# Nanobody design against a P-II nitrogen regulator

The target is a P-II family nitrogen regulator from Caldisericota, or possibly one domain of it.

Target sequence: MAYLLVVVLNKTEKINRILERFIEVDVRGATIIDSIGMGRTLEPEVSTFSTLLEIFNVGSGRYPENKTIFTVIKEEKTLREAQRVVKEELNDFKEPGTGIMFVVPVIDFVGLAPSLEEEKKAIEEKRKIEKII

Starting nanobody (VHH) sequence: EVQLVESGGGVVQPGGSLRLSCAASGFKLRLAINYWYRQAAGIERELIAAIKAGGTTDYVDSVKGRFTISRDNSENTMYLQMNSLRAEDTGLYYCATDKFENPYGRTLYWGQGTLVTVSS

Predicted complex (target, then binder):
Amino acid sequence: MAYLLVVVLNKTEKINRILERFIEVDVRGATIIDSIGMGRTLEPEVSTFSTLLEIFNVGSGRYPENKTIFTVIKEEKTLREAQRVVKEELNDFKEPGTGIMFVVPVIDFVGLAPSLEEEKKAIEEKRKIEKII
Amino acid sequence: EVQLVESGGGVVQPGGSLRLSCAASGFKLRLAINYWYRQAAGIERELIAAIKAGGTTDYVDSVKGRFTISRDNSENTMYLQMNSLRAEDTGLYYCATDKFENPYGRTLYWGQGTLVTVSS
């Protein structure tokens, strides 16, 4: 049993700080994807001019987009620390349009790295076995 | 171009001290989890100490109280102070780092190792 923490946010300047603080509270990795909110896709303000600017400016800044961060977290303590980090950096989501954060239970998973505690226990188990033999 | 270069290994008498260094380039140690491992002859490489990005340190029981891991962020260098050395501490000592490039697993970058010999 684990947890999927999902954060959808517009403030891209905050992402690097959030990721650095995730590292400090033992969130070992996260996936970041580009995303677009429903209201943005329904607005008819995309113009030929905006398209031309993108073509001429080749790879320069697109519209500000949502980012969606997600990470699988094994321990509830780590989850609560990660949530606290996000709330602090995003001023408790008080500003309209900041984004959303939610948690989904993960029934099963494969591919997460062992924790330091798990690695230390494995070393101790090996030494006990070698000593008996 | 991640590089880790260990230094400071050598021959020392039981009860003596050594300080190992691990100079890092191509990334910042403060944004990674950094480790010291050792490998004695005929044994698999094993974790002995870690320093997390937030500065918290951890040790296996066999070195706790005798070894101290530390990090100098301005020099981008990690250290292992080894005191009260014993013959069983003899081996190759490696620094290693997890830069969090694999969001679901761990991929360690390794140094070349530095030899520590504790003998009379």
């Amino acid at each position: 049993m684990a947890y999927l923490l999902v954060v959808v946010l517009n403030k891209t300047e905050k992402i690097n700080r959030i990721l650095e603080r995730f590292i400090e509270v033992d969130v070992r990795g996260a996936t970041i994807i580009d995303s677009i909110g429903m209201g943005r896709t329904l607005e008819p303000e995309v113009s030929t001019f905006s398209t031309l600017l993108e073509i001429f400016n080749v790879g320069s800044g697109r519209y500000p987009e949502n980012k969606t961060i997600f990470t699988v977290i094994k321990e509830e303590k780590t989850l609560r620390e990660a949530q606290r980090v996000v709330k602090e950096e995003l001023n408790d989501f008080k500003e309209p349009g900041t984004g959303i954060m939610f948690v989904v239970p993960v029934i099963d998973f494969v591919g997460l790295a062992p924790s330091l505690e798990e690695e230390k226990k494995a070393i101790e188990e090996k030494r006990k076995i070698e000593k008996i033999i | 171009e991640v590089q880790l270069v260990e230094s400071g290994g050598g021959v020392v008498q039981p009860g003596g001290s050594l300080r190992l260094s691990c100079a890092a380039s191509g990334f910042k140690l403060r944004l990674a989890i950094n480790y010291w491992y050792r490998q004695a002859a005929g044994i698999e490489r094993e974790l002995i100490a870690a320093i997390k990005a937030g500065g918290t340190t951890d040790y296996v029981d066999s070195v706790k109280g005798r070894f101290t891991i530390s990090r100098d962020n301005s020099e981008n260098t990690m250290y292992l102070q080894m005191n009260s050395l014993r013959a069983e501490d003899t081996g190759l000592y490696y620094c290693a780092t997890d830069k969090f490039e694999n969001p679901y697993g761990r991929t360690l970058y390794w140094g070349q190792g530095t030899l520590v010999t504790v003998s009379s």

The site spans a helix carrying I23, the loop R28–A30, a neighboring strand, and the loop G111–S115, which leads into a helix bearing L116, E117, E119 and K120. Numbering is sequential along each chain and follows no antibody scheme.

All structures and outcomes here are predictions from a structural model, plausible but not verified by experiment. Each round mutates the baseline, meaning the best nanobody so far, and is compared with it.

## CDR3 and CDR1 at the L116 helix

Round 1 makes R106A in CDR3. The arginine forms a salt bridge with target E119, but also lies near the like charge of target R28. The variant is predicted to bind worse and is dropped. The model cannot place it reliably, though the result suggests that the arginine's contacts outweigh any repulsion.

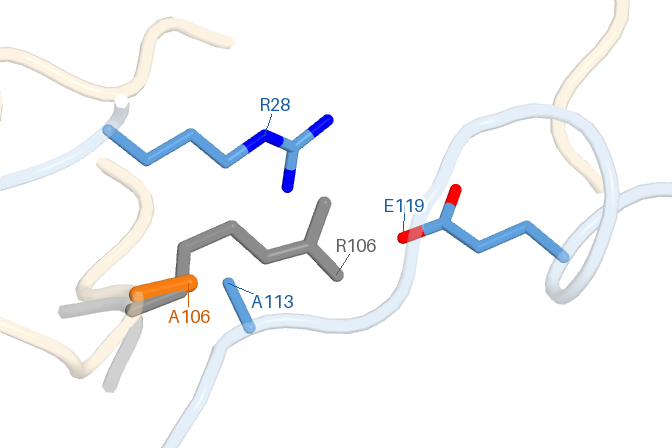
R106A beside target R28, A113 and E119, with the old side chain in gray, the new one in orange and target residues in blue. Only one of the repeated predictions is pictured each time, with dashes for its possible hydrogen bonds; some don't hold up in repeat predictions, and the text doesn't count them.

Round 2 tries Y35M in CDR1, where the tyrosine rests against target L116. The mutation is predicted to be harmless but brings no gain, so Y35 stays. Methionine also covers L116, although a few contacts elsewhere disappear. This leucine probably needs a nonpolar partner more than a ring in particular.

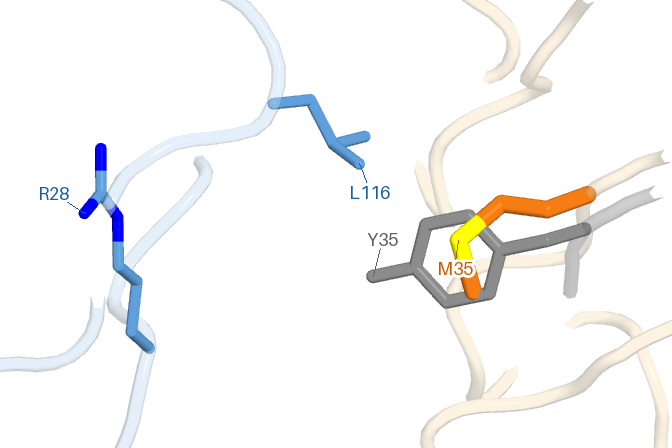
Y35M with target R28 and L116.

## CDR3 against the target loops and strand

Round 3 combines F100D and Y104K. F100 lies against target I23 and R28, while Y104 hydrogen-bonds to target T31, touches L112 and pairs its backbone with L112 and A113. The result is a poorer predicted binder, which is set aside. Its pose is uncertain. Trading two rings for charges plausibly costs packing, but neither mutation can be blamed alone.

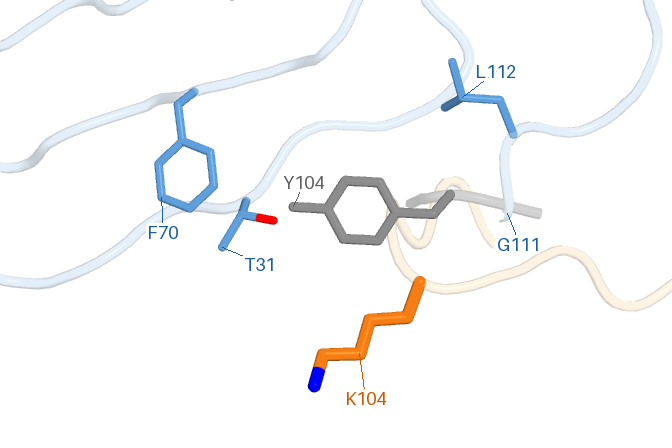
Y104K laid onto the earlier design's pose, with target T31, F70, G111 and L112.

Round 4 pairs P103Q with L108V. P103 sits against target G29 and A30, and L108 has no steady contact. Predicted binding is about the same, and the baseline stands. Q103 reaches target G29, T71, V72 and L112, hydrogen-bonding to T71 and the V72 backbone and pairing its own backbone with A113. Meanwhile, binder Y104 and G105 lose backbone bonds to target A113 and G111, so gains and losses may cancel.

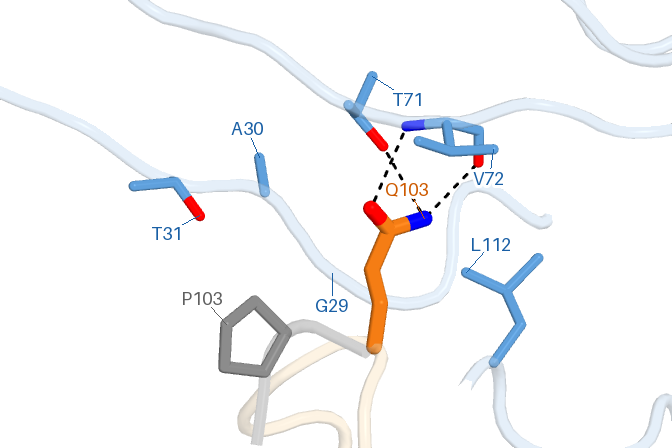
P103Q among target G29, A30, T71, V72 and L112.

Round 5 makes F100W and G105I. F100 contacts target I23 and R28, and the G105 backbone bonds to that of target G111. By the model, this variant is less likely to bind, and it is not kept. No dependable pose emerges, leaving it unclear whether either larger side chain crowds the interface.

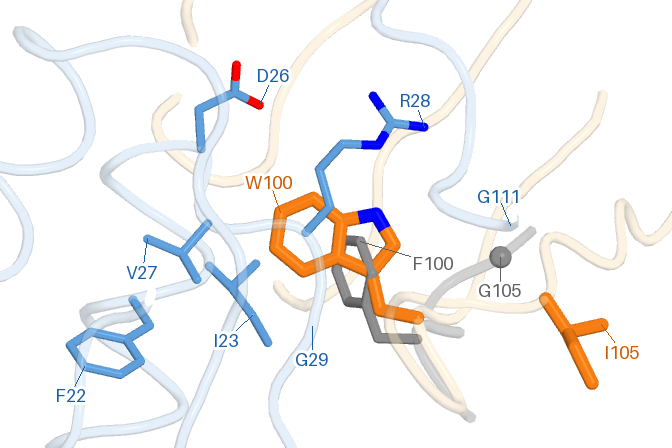
F100W and G105I with target I23, R28, G111 and nearby residues.

Round 6 brings R30K, A53S, P103A and Y104T. Binder R30 has no steady contact, A53 touches target I23, and P103 and Y104 lie along the two target loops. The set is predicted to destabilize the complex and is discarded. The model settles on no clear arrangement. As in round 3, losing Y104 may matter, but neither round isolates it.

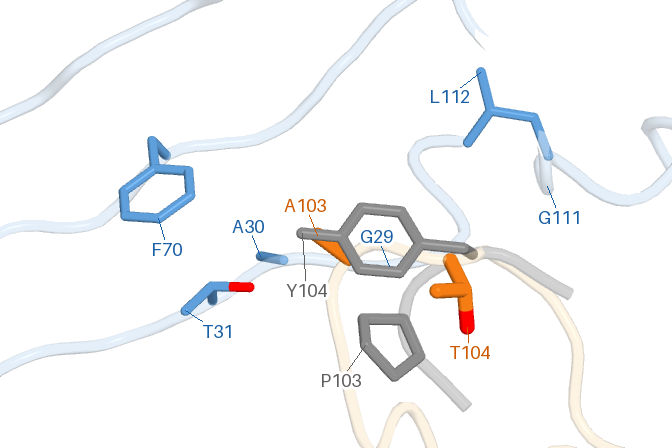
Y104T and P103A near target G29, A30, T31 and L112.

Round 7 introduces A32G, D98E, F100Y and P103Q. A32 has no lasting contact, D98 forms a salt bridge with target R28, F100 meets target I23 and R28, and P103 meets G29 and A30. This design is predicted to bind better and becomes the baseline.

Y100 keeps the ring's contacts, adds target V27 and hydrogen-bonds to D26. Q103 repeats its round 4 network, again at some cost to binder Y104. G32 only grazes target I23, and E98 only grazes R28. The new hydrogen bonds are a plausible source of the gain, though no single mutation can take the credit.

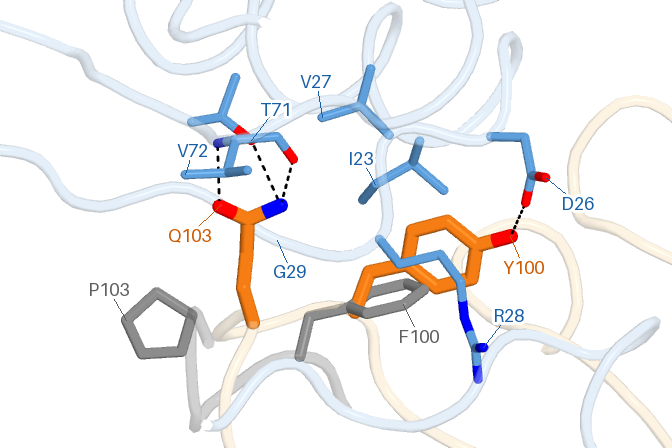
P103Q and F100Y with target I23, D26, R28, T71 and V72.

Round 8 tests Q103F alone, replacing the glutamine that bonds to target T71, V72 and A113. The variant is predicted to bind far worse, so Q103 remains. There is no reliable pose to inspect. A phenyl ring cannot reproduce an amide's hydrogen bonds, and it may also be too bulky for the space beside the strand.

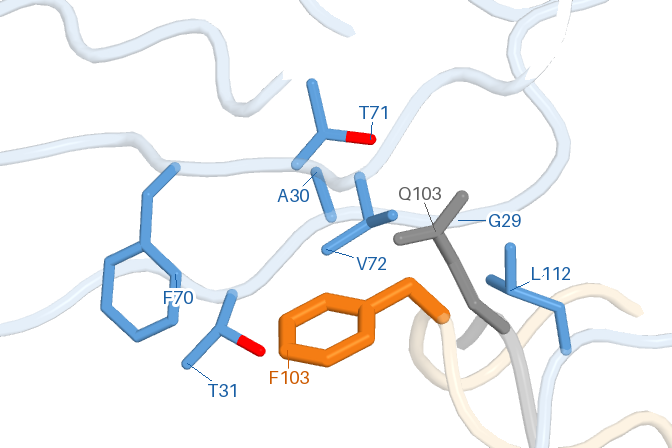
Q103F amid target G29, T71, V72 and L112.

## The base and tip of CDR3

Round 9 returns to L108V, this time alone. L108 still has no steady target contact. The mutation is predicted to be helpful and is carried forward. V108 packs against target L116, and binder Y35, L47 and D58 gain contacts with target E117, K120 and K121, respectively. Framework salt bridges to target K126 and R127 disappear, as does binder A50's contact with L116. The shorter side chain may let the helix settle differently. It brought no net gain in round 4, which suggests that its value depends on the surrounding sequence.

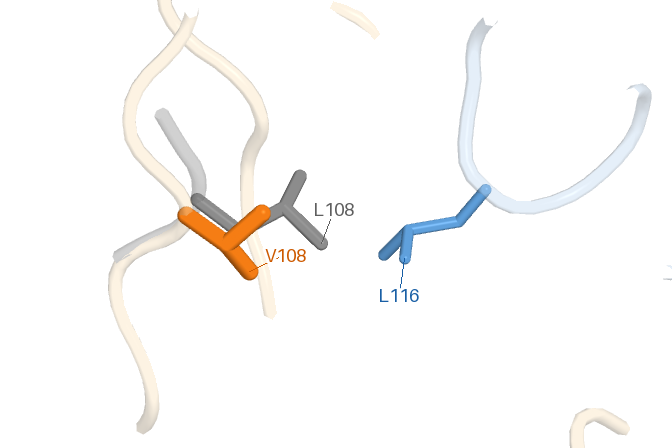
L108V and target L116.

Round 10 combines I33N in CDR1 with T107I in CDR3. I33 brushes target R28 and S115, while T107 has no regular partner. Together they are predicted to stabilize the complex, and both enter the baseline. Neither new residue holds a target contact. Among other shifts, binder K52 moves its salt bridge from target D26 to E117, and binder E44 pairs with target R127. Any benefit seems indirect.

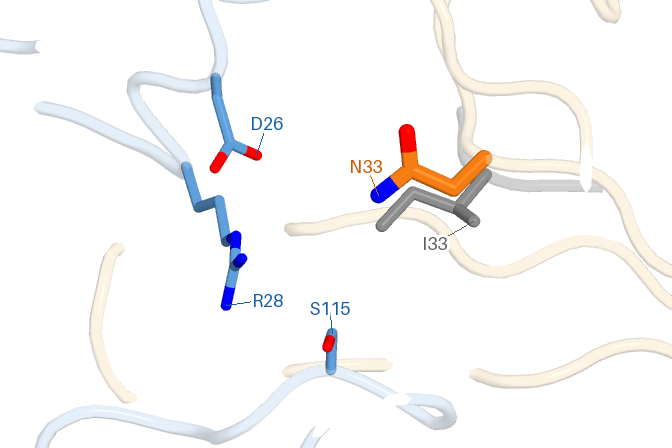
I33N with target D26, R28 and S115.

Round 11 makes Y100I. In the current baseline, the tyrosine lies against target R28 and A113 and hydrogen-bonds to the backbone of P114 and S115. Isoleucine gives a poorer predicted binder, and Y100 is retained. I100 touches target I23 and R28, but its side chain cannot hydrogen-bond. Contacts gained elsewhere apparently do not make up for releasing the P114–S115 backbone.

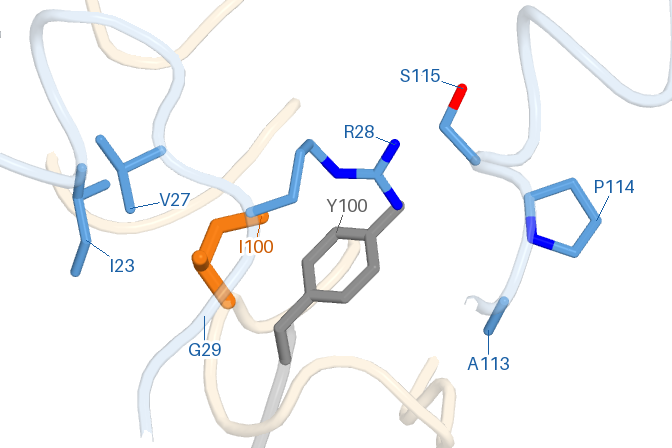
Y100I with target I23, R28, A113, P114 and S115.

Round 12 pairs E101L with G105Q. E101 has no persistent contact, and G105 now only skims target A113. The model finds this design more likely to bind, making it the new baseline. Contacts at both positions stay as they were, while binder Y37 gains packing with target L116 and binder E44 loses its salt bridge. These small changes do not clearly explain the improvement.

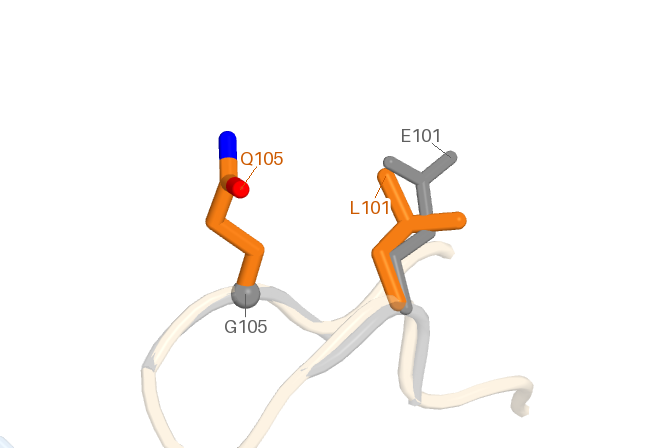
G105Q and E101L, with no target residue close enough to be drawn.

## CDR2 and CDR3 along the two helices

Round 13 makes E98R and R106H. E98 now rests on target S115 and L116 and bonds to the L116 backbone. R106 bonds to the target backbone at P114 and S115, touches L116 and pairs with E119. The combination is predicted to be harmful and is dropped. The pose shifts, with R98 taking over the E119 salt bridge while H106 meets target A113 and the R28 backbone. Replacing the charge pair appears insufficient when the original backbone bonds are lost.

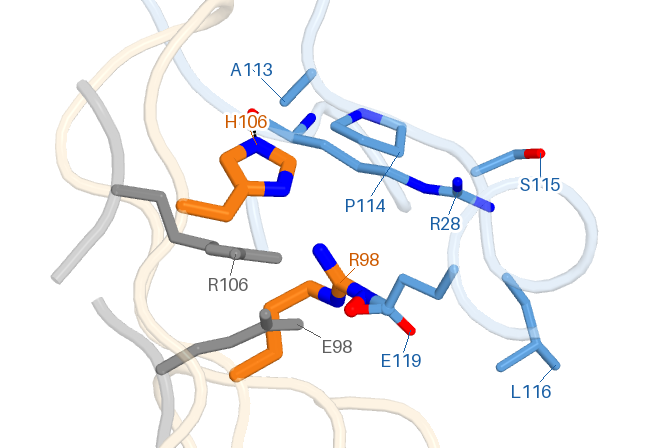
R106H and E98R with target R28, A113–L116 and E119.

Round 14 combines G32S, K52T, A53E and E98L. G32 has no steady partner, K52 pairs with target E117, A53 touches I23, and E98 holds S115 and L116. The variant is a far poorer predicted binder, and none of it is kept. In a shifted pose, S32 still lacks a contact, T52 scarcely reaches target L116, E53 stays on I23 and L98 lies against E119. Binder Y35 and Y37 both leave L116. Lost polar bonds and lost cover for this leucine probably both contribute.

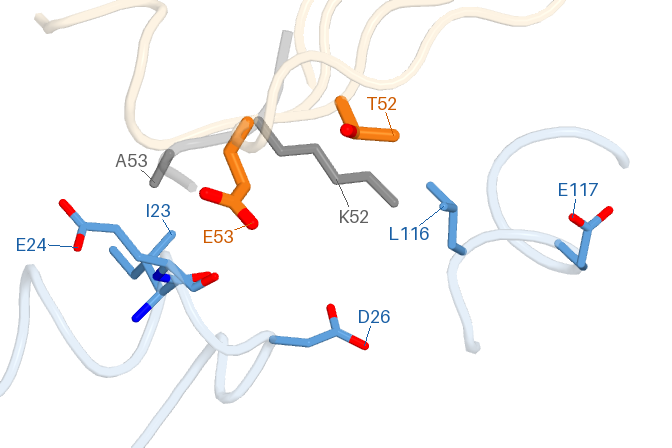
A53E and K52T with target I23, E24, D26, L116 and E117.

Round 15 tries A50R and A53M in CDR2. A50 is barely in contact with target E117, and A53 sits on target I23. The pair is predicted to bind worse, so both alanines stay. R50 forms a salt bridge with E117, and M53 spreads over target I23, D26 and R28. However, binder K52 loses E117, L31 loses target E20, and R106 loses L116. The larger side chains may gain their contacts by displacing more useful ones.

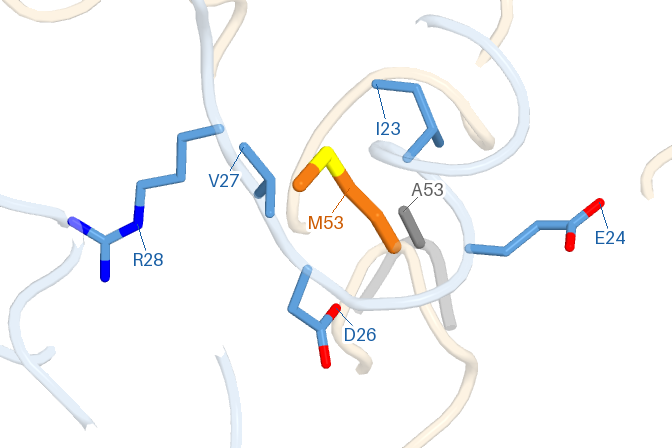
A53M beside target I23, D26 and R28.

Round 16 makes Y100H and R106E. Both original residues bond to the target's P114–S115 backbone, and R106 also pairs with E119. The mutations are predicted to destabilize the complex greatly and are discarded. H100 keeps only target R28, E106 just brushes A113 and P114, and binder K52 loses its salt bridge. Likely causes are the missing backbone bonds and an acid in place of E119's positive partner.

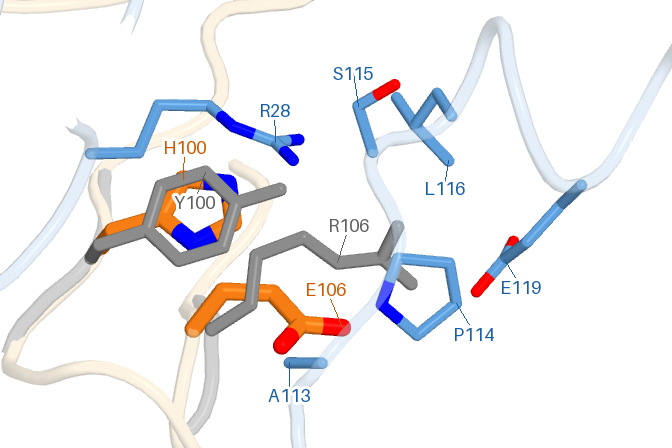
Y100H and R106E with target R28, A113–L116 and E119.

Round 17 tests A53P and N102S. A53 contacts target I23, while N102 lightly touches the R28–A30 loop. The mutations are predicted to be neutral, and the baseline is unchanged. P53 still meets I23, and S102 remains marginal. Binder Y100 gains hydrogen bonds, R106 loses its bond to target S115, and K52 switches back to target D26. These exchanges may roughly balance.

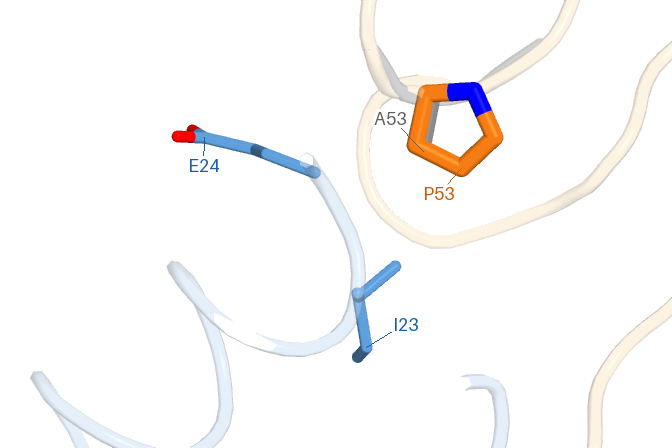
A53P next to target I23 and E24.

Round 18 makes R106Y alone, replacing the arginine that engages target P114, S115, L116 and E119. By the model, the variant is less likely to bind, and R106 stays. Y106 touches target A113 and keeps the P114 backbone bond but gives up the other contacts. Tyrosine evidently supplies only part of what arginine's charge and multiple hydrogen-bond donors offer here.

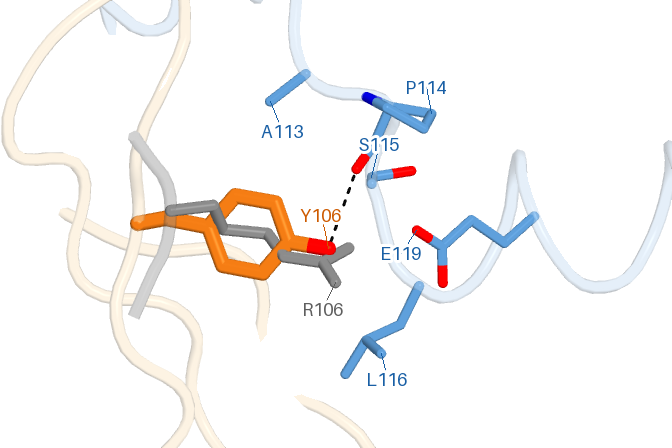
R106Y with target A113, P114, S115, L116 and E119.

## The whole interface

The best design is the baseline from round 12, carrying A32G, I33N, D98E, F100Y, E101L, P103Q, G105Q, T107I and L108V. It is predicted to bind far better than the starting nanobody, and the model is confident in its interface.

Final sequence: EVQLVESGGGVVQPGGSLRLSCAASGFKLRLGNNYWYRQAAGIERELIAAIKAGGTTDYVDSVKGRFTISRDNSENTMYLQMNSLRAEDTGLYYCATEKYLNQYQRIVYWGQGTLVTVSS

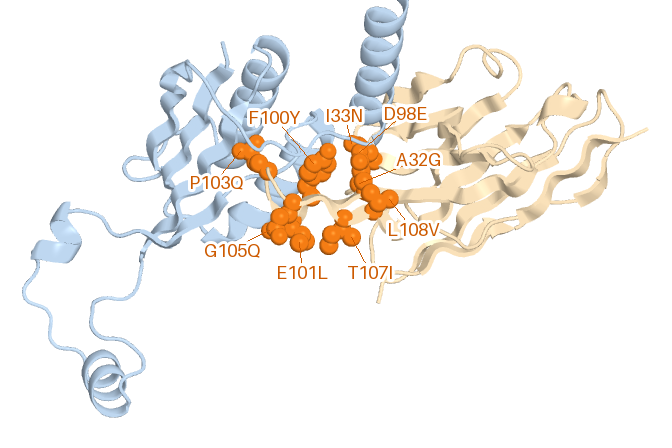
The final complex, with the target in pale blue, the binder in pale orange and side chains that differ from the start as orange spheres.

The predictions favor a CDR3 that hydrogen-bonds to the target's backbone. Glutamine at 103 reaches target T71, V72 and A113. Tyrosine at 100 combines ring packing with bonds to P114 and S115, and arginine at 106 bonds to the same stretch while pairing with E119. Single mutations support all three choices. Glutamate at 98 adds a bond to the L116 backbone, although it is never tested alone.

Around these anchors, the model favors nonpolar cover for target L116, supplied by binder Y35, Y37 and V108, with methionine tolerated at 35. Binder L31 and a compact residue at 53, alanine or proline, meet target I23. The positive charges of binder R30 and K52 complement target E20 and E117.

The predictions argue against hydrophobic replacements for Q103 or Y100, and against removing or reversing the charge at 106. Larger residues at 50 and 53 also look unfavorable, though that evidence comes only from combined mutations. A new contact is best judged together with whatever it displaces.